Our target is an AbrB/MazE/SpoVT family DNA-binding domain-containing protein from bacteria.

Target sequence: MKNEFEDDLIIVPVPPLVAVLLNLEKKKGSSLTEGEVLEARDNAVCIALPKGVCDAIAESRGYNDIDPERAWEEWVEIRSSLQAGSDS

Starting binder: SNPQPISEEERKYYRQMKAAVIRMGKSPYGDEPTVLALLRFIARGIGFDDEEKRMLREARRLFRGDPEIVRLIEEILRQQ

Computed backbone of the complex, before any changes:
């Protein structure tokens, strides 16, 4: 049986990379550098999961992770988005 | 254990998720919502067999500072 679980295997960080980065930033007390973000990605523990399982986990926890292959770019976007939302 | 003649791939995914819970308990980067989501997903799917209850007890010790995770683990252990 060709099941849906094999068609869309995704390598995902667990814990989610965005959660790791937020935690590291709080621990550091200042903004993460690109090098620090990429190092966190490289140290991430990953598992391979079907997309449907990943989606169910993301829905259950209440948020989506950033794409590890675009870790710096998406982190910058998240930080920029948070700053824009807090500016009135 | 797998309660259905479902593929070894599905069993592999559950095994990886179980291992990930343990790793998060040993990591300074723990993420409570993800741990809860993983535990709930596993419990409603393939679940934990008798040998894997040792893994849950280890997780309980690792997450001892997080009452919500401990409570969920204890509930899973009570359900036989």
């Amino acid at each position: 049986m060709k099941n849906e679980f094999e068609d869309d295997l995704i390598i995902v960080p667990v814990p989610p990379l965005v959660a790791v980065l937020l935690n590291l930033e709080k621990k550091k007390g200042s903004s993460l550098t690109e090098g620090e973000v990429l190092e966190a990605r490289d140290n991430a523990v990953c598992i391979a999961l079907p997309k449907g399982v990943c989606d169910a986990i993301a829905e259950s926890r209440g948020y989506n992770d950033i794409d590890p292959e675009r870790a710096w770019e998406e982190w910058v976007e998240i930080r920029s988005s948070l700053q824009a939302g807090s500016d009135s | 254990s797998n309660p259905q003649p479902i593929s070894e791939e599905e069993r592999k995914y559950y095994r990886q998720m179980k291992a990930a819970v343990i790793r998060m308990g040993k990591s300074p980067y723990g993420d409570e919502p993800t741990v809860l989501a993983l535990l709930r997903f596993i419990a409603r799917g393939i679940g934990f067999d008798d040998e894997e209850k040792r893994m849950l007890r280890e997780a309980r010790r690792l997450f001892r500072g997080d009452p919500e995770i401990v409570r969920l683990i204890e509930e899973i252990l009570r359900q036989q």

Everything here, the structures and the binding calls alike, comes out of structure prediction; nothing has been measured.

### T34L

The first edit is T34L, near the start of the binder's second helix. The predicted annotation is strongly affinity-reducing. In the starting design, the binder's Thr34 sits against the target's Pro16, in a loop, and hydrogen-bonds to the target's Arg61, on a helix. With leucine, the model no longer settles on a reliable pose, so there are no new contacts to read. A likely reason is that leucine has no hydroxyl to offer Arg61.

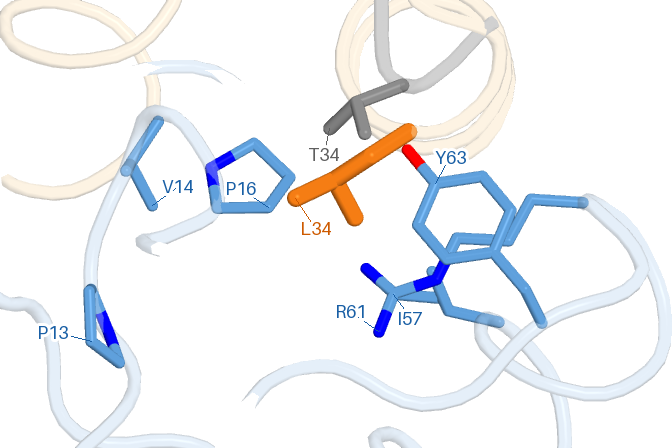
T34L in close-up, with the old side chain gray, the new one orange and the target's residues blue, among them Pro16, Arg61 and Tyr63. Dashes in these pictures mark polar contacts in a single prediction; some don't hold up in repeat predictions, and the text doesn't count them.

### F41L

Next is F41L, further along helix 2. For binding to the target, this edit is predicted to be very harmful. Phe41 lies against Val53, Ala56 and Ile57, a greasy stretch of target helix. Leucine is greasy too, yet the predicted pose becomes unreliable. Perhaps the shorter side chain fills less of that surface.

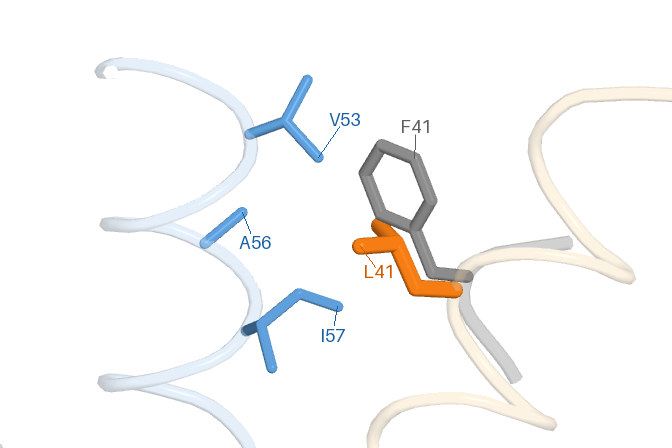
F41L, laid onto the earlier design's pose, beside the target's Val53, Ala56 and Ile57.

### M24Y

Now to helix 1, and M24Y. The complex with this variant is predicted to bind far less tightly than the running best, which is still the starting design. Met24 rests on Val14 and Pro15 in a target loop. Put tyrosine there and no dependable pose comes back. The bulk of a rigid ring may be hard to fit where a slim, flexible chain sat before.

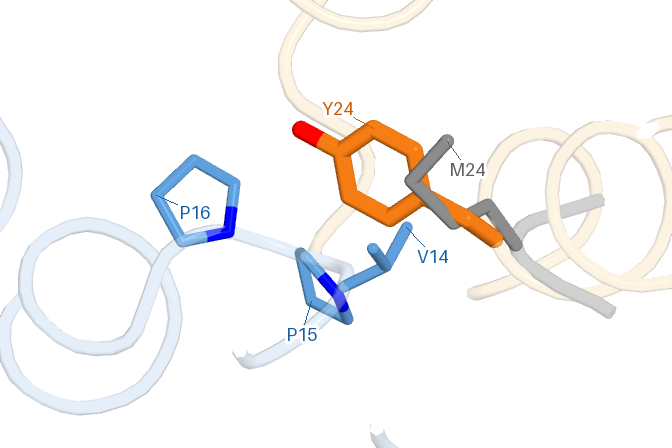
M24Y in close-up, with the target's Val14, Pro15 and Pro16.

### M24E

Same position, different chemistry: M24E. The annotation is again strongly affinity-reducing, as a prediction. Methionine's contacts with Val14 and Pro15 are nonpolar on both sides. Glutamate brings a negative charge to that spot, and neither neighbor can pair with it, which probably explains the trouble. The model gives no trustworthy pose for the variant.

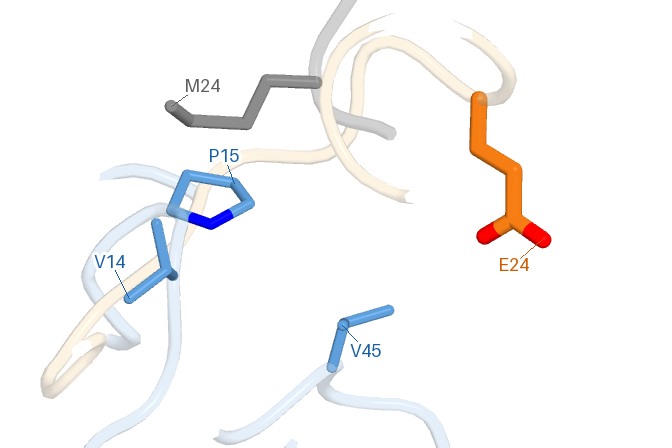
M24E, laid onto the earlier design's pose, near the target's Val14, Pro15 and Val45.

### D31V

D31V falls in the loop between the binder's two helices. For binding, it is predicted to be very harmful. Asp31 touches Pro16 and Ala19 and hydrogen-bonds to the target's Tyr63. Valine can still offer a nonpolar surface, but it cannot make that hydrogen bond, and this is the likely cost. Once more, the variant's pose is too uncertain to interpret.

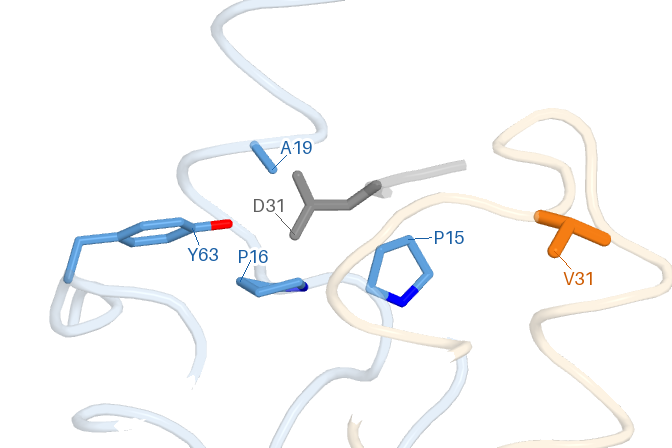
D31V, laid onto the earlier design's pose, with the target's Pro15, Pro16, Ala19 and Tyr63.

### A37T

A37T is on helix 2, facing a target helix. The variant's complex is predicted to bind far less tightly than the running best. This time there is a pose to look at. Ala37 touches Ile57 and Ser60; Thr37 keeps Ile57, picks up Ala56 and loses Ser60. Nearby, the binder's Asp31 gains a salt bridge with Arg61 but leaves Ala19, and Thr34 leaves Pro16. My inference is that the larger side chain crowds a close helix packing, and that the new salt bridge doesn't make up for it.

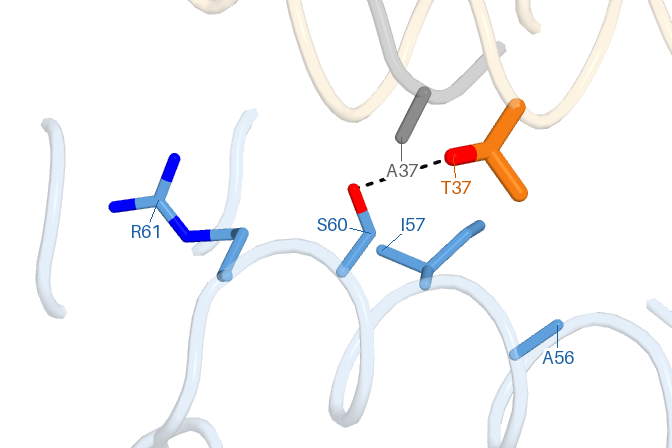
A37T in close-up, with the target's Ala56, Ile57, Ser60 and Arg61.

### A20L

Back to helix 1 for A20L. Predicted annotation: strongly affinity-reducing. Ala20 makes one contact, with the target's Val14. Leucine ought to like a valine, but the modelled complex loses its reliable pose. Size is the plausible culprit, since alanine may be filling a space with little room to spare.

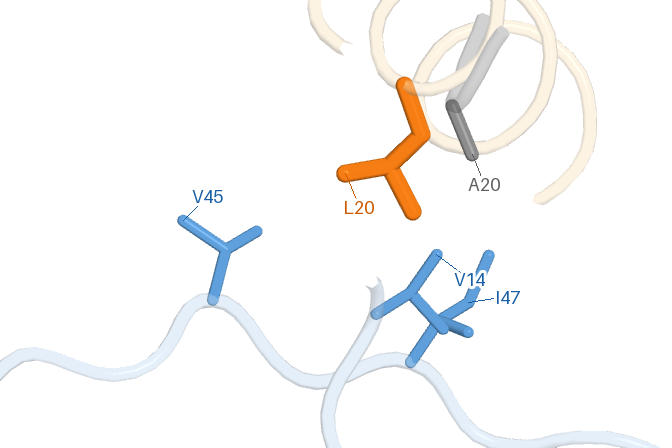
A20L in close-up, near the target's Val14, Val45 and Ile47.

### T34P

We return to position 34 with T34P. For binding to the target, the edit is predicted to be very harmful. Recall that Thr34 touches Pro16 and hydrogen-bonds to Arg61. Proline, like the leucine we tried here, has no hydroxyl, so the same loss probably applies. The new contacts can't be read, because the pose isn't dependable.

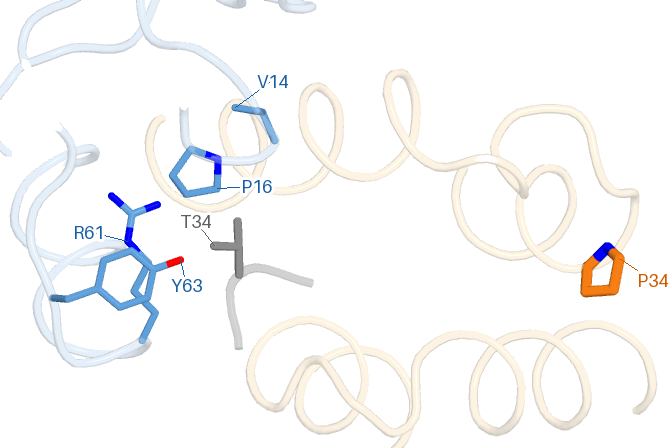
T34P, laid onto the earlier design's pose, with the target's Val14, Pro16, Arg61 and Tyr63.

### M24I

A third edit at position 24: M24I. The complex is predicted to bind less tightly than the running best, a plain loss where tyrosine and glutamate gave large ones. Ile24 keeps Val14 but gives up Pro15. Around it, Tyr29 reaches Ala19, Phe41 reaches Glu4, and Asp31 forms a salt bridge with Arg61, while Asp31 loses Ala19 and Thr34 loses Pro16. Isoleucine is nonpolar but shorter than methionine, which may be why Pro15 drops out.

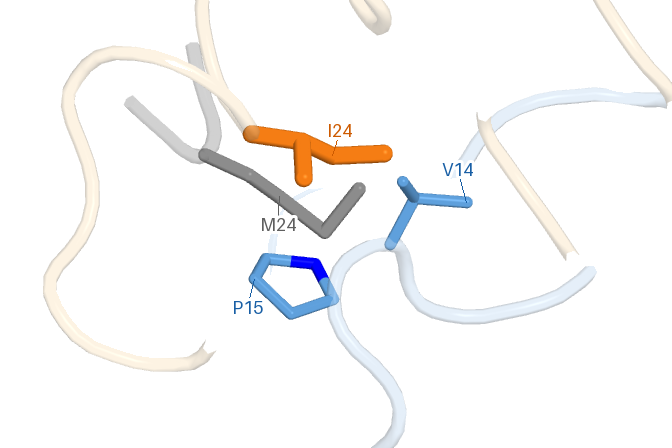
M24I in close-up, with the target's Val14 and Pro15.

### D31T

In the loop again, D31T. The annotation is strongly affinity-reducing, by prediction. Asp31 has its hydrogen bond to Tyr63 and its contacts with Pro16 and Ala19. Threonine could in principle hydrogen-bond, yet the model finds no reliable pose, just as with valine. What both replacements lack is aspartate's negative charge, so that may be what counts here.

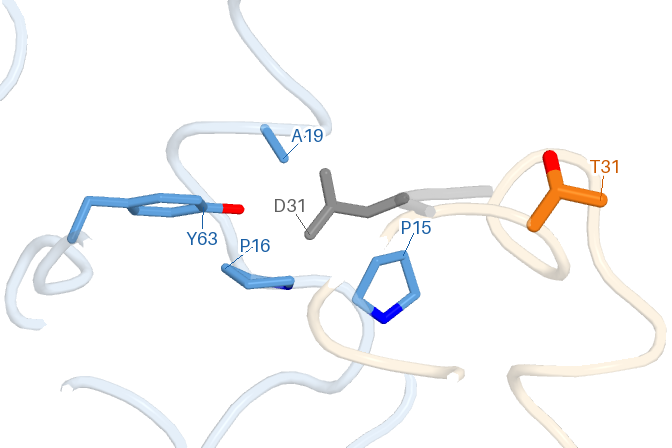
D31T, laid onto the earlier design's pose, near the target's Pro15, Pro16, Ala19 and Tyr63.

### F41M

F41M revisits the spot where we tried leucine. For binding, this one is predicted to be inconsequential: it ranks about level with the running best, which stays as it is. Met41 keeps Ala56 and Ile57 and loses Val53. Elsewhere, Arg23 gains Val14 and Ala37 loses Ile57. Methionine is longer than leucine, and that reach may be enough to stand in for the ring.

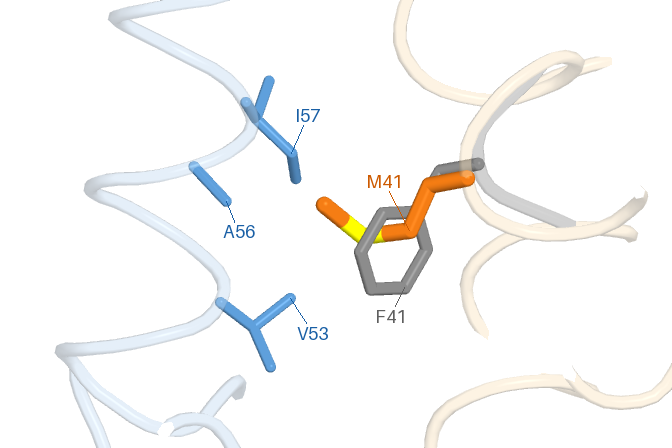
F41M in close-up, with the target's Val53, Ala56 and Ile57.

### P33L

P33L sits where helix 2 begins. The variant is predicted to bind far less tightly than the running best. Pro33 touches the target's Arg61, and that is its only contact. Leucine is nonpolar as well, so the contacts don't explain so large a drop. One possibility is that proline's stiffness helps hold the start of the helix. The variant's own pose is too unsure to tell us.

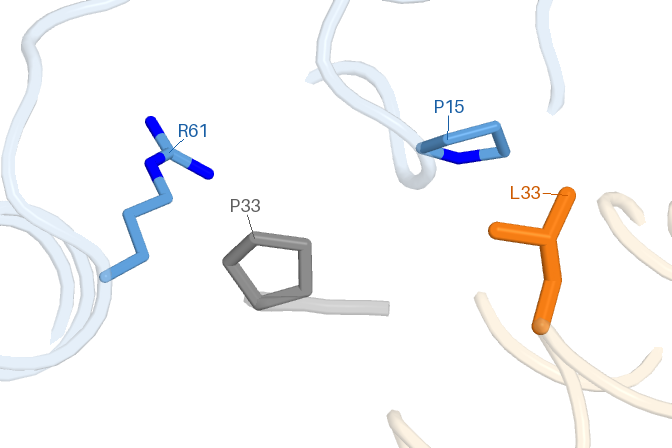
P33L, laid onto the earlier design's pose, with the target's Pro15 and Arg61.

### A20Q

A second edit at position 20: A20Q. Predicted annotation: strongly affinity-reducing. Gln20 swaps Val14 for Ile47, and the whole binder shifts. Tyr13 now hydrogen-bonds to the backbone of Ala48 but loses Leu9; Gln16 loses Ile47, and Met17 loses Leu49. Asp31 gains a salt bridge with Arg61, and Thr34 gains Val14. As with leucine, a bigger side chain seems not to fit where alanine does.

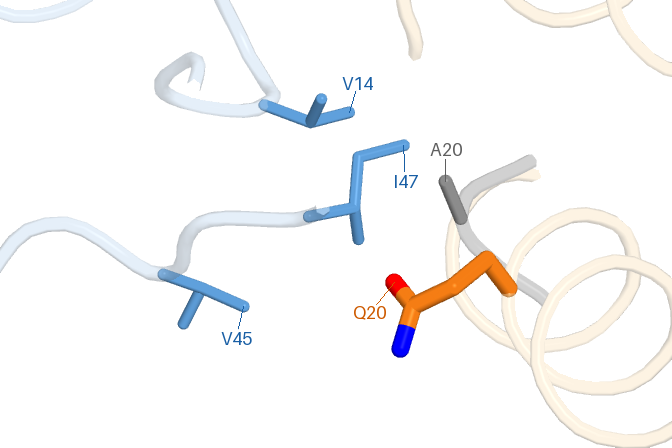
A20Q in close-up, with the target's Val14, Val45 and Ile47.

### A43R

A43R is on helix 2, at a position with no steady contact to the target. For binding, the edit is predicted to be beneficial, and it becomes the running best. Arg43 itself makes no steady contact either. The changes are around it: Thr34 hydrogen-bonds to Tyr63, Arg40 hydrogen-bonds to Ser60, and Arg44 forms a salt bridge with Glu4, while Asp31 loses Pro16. Those polar gains fit the better ranking, but how Arg43 would bring them about isn't clear from the contacts.

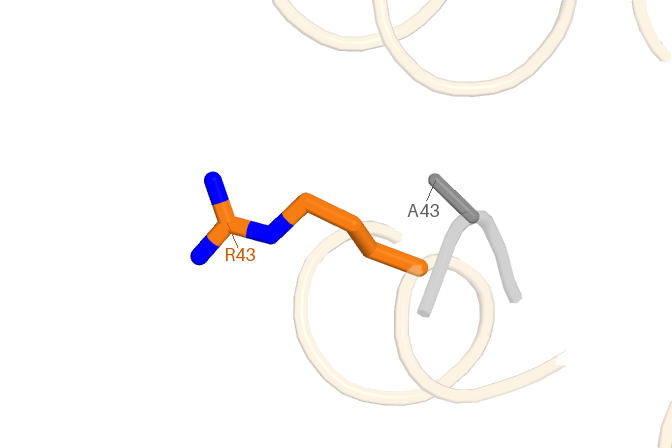
A43R in close-up, with no target residue near enough to be drawn.

### R23I

Working now from the A43R design, we take R23I on helix 1. The complex is predicted to bind more tightly than the running best, so this edit is carried forward too. Arg23 lies along Val14 and Val45; Ile23 keeps only Val14. That is one contact fewer, with a better ranking. A nonpolar side chain probably suits a valine better than a charged one does.

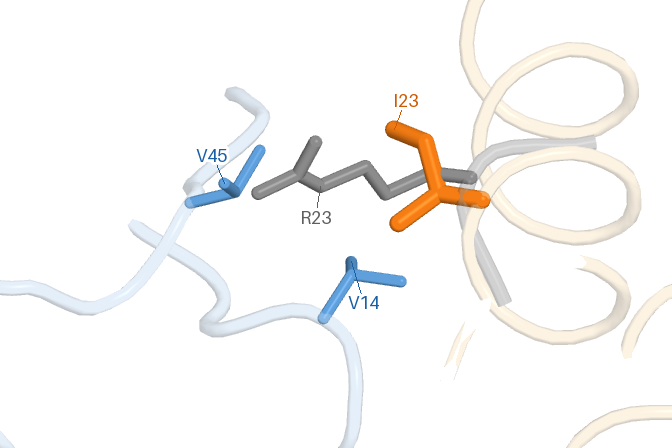
R23I in close-up, with the target's Val14 and Val45.

### Y13F

Y13F removes a single hydroxyl, early in helix 1. The annotation is affinity-neutral, as predicted, and the running best stands. Tyr13 packs against Phe5, Leu9, Leu49 and Pro50, and Phe13 touches exactly the same four. The ring appears to do the work, with the hydroxyl adding little.

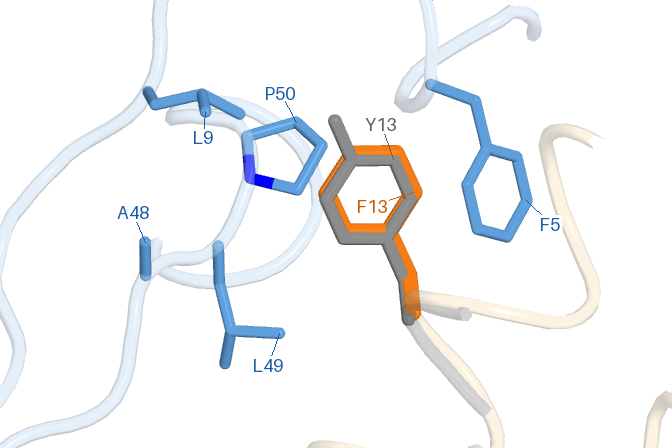
Y13F in close-up, with the target's Phe5, Leu9, Ala48, Leu49 and Pro50.

### Y14L

Next door is Y14L. For binding to the target, it is predicted to be very harmful. Tyr14 packs on the target's Phe5, and Leu14 makes no steady contact at all. Losing an aromatic partner for Phe5 is the natural explanation.

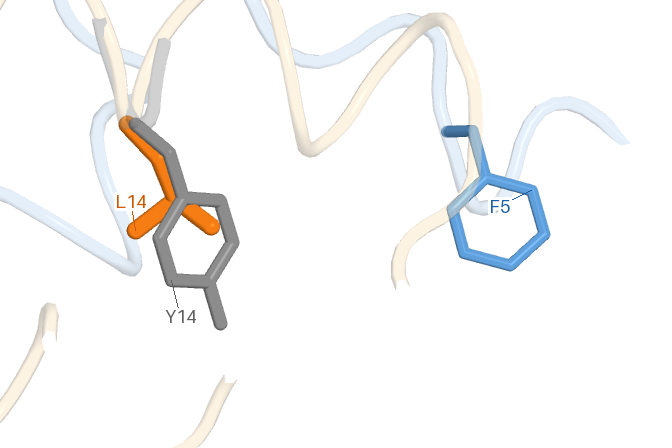
Y14L in close-up, beside the target's Phe5.

### Where the design ends up

The overall best is the starting design plus two edits, A43R and R23I. It is predicted to bind far better than the start, and its modelled interface is a confident one.

Final binder: SNPQPISEEERKYYRQMKAAVIIMGKSPYGDEPTVLALLRFIRRGIGFDDEEKRMLREARRLFRGDPEIVRLIEEILRQQ

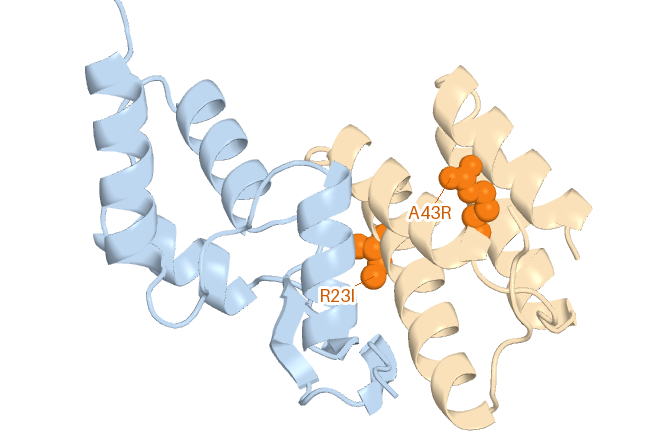
The whole final complex, target pale blue and binder pale orange, with the side chains that differ from the start as orange spheres.

### What this target wants

The predictions favor a binder that lays two helices on a mostly greasy surface and adds a few well-placed polar contacts.

On helix 1, they favor an aromatic ring at 13, where Tyr and Phe do equally well, and Tyr rather than Leu at 14, both facing Phe5. Position 20 wants to stay small: Leu and Gln both fail. Position 23 prefers nonpolar Ile to Arg beside Val14. Position 24 favors Met over Ile, and more strongly over Tyr or Glu.

In the loop, keep Asp31 near Tyr63, since neither Val nor Thr replaces it. On helix 2, keep Pro33, though the reason is uncertain, and keep Thr34, whose hydroxyl can reach Arg61. Keep Ala37 small against Ile57 and Ser60. Position 41 needs a long or broad nonpolar side chain: Phe or Met, not Leu. Arg at 43 helps in the predictions without touching the target, so take that one as an observation, not a rule.

What to avoid, then, is extra bulk at the two alanines, charge against Val14 and Pro15, and the loss of the polar groups at 31 and 34.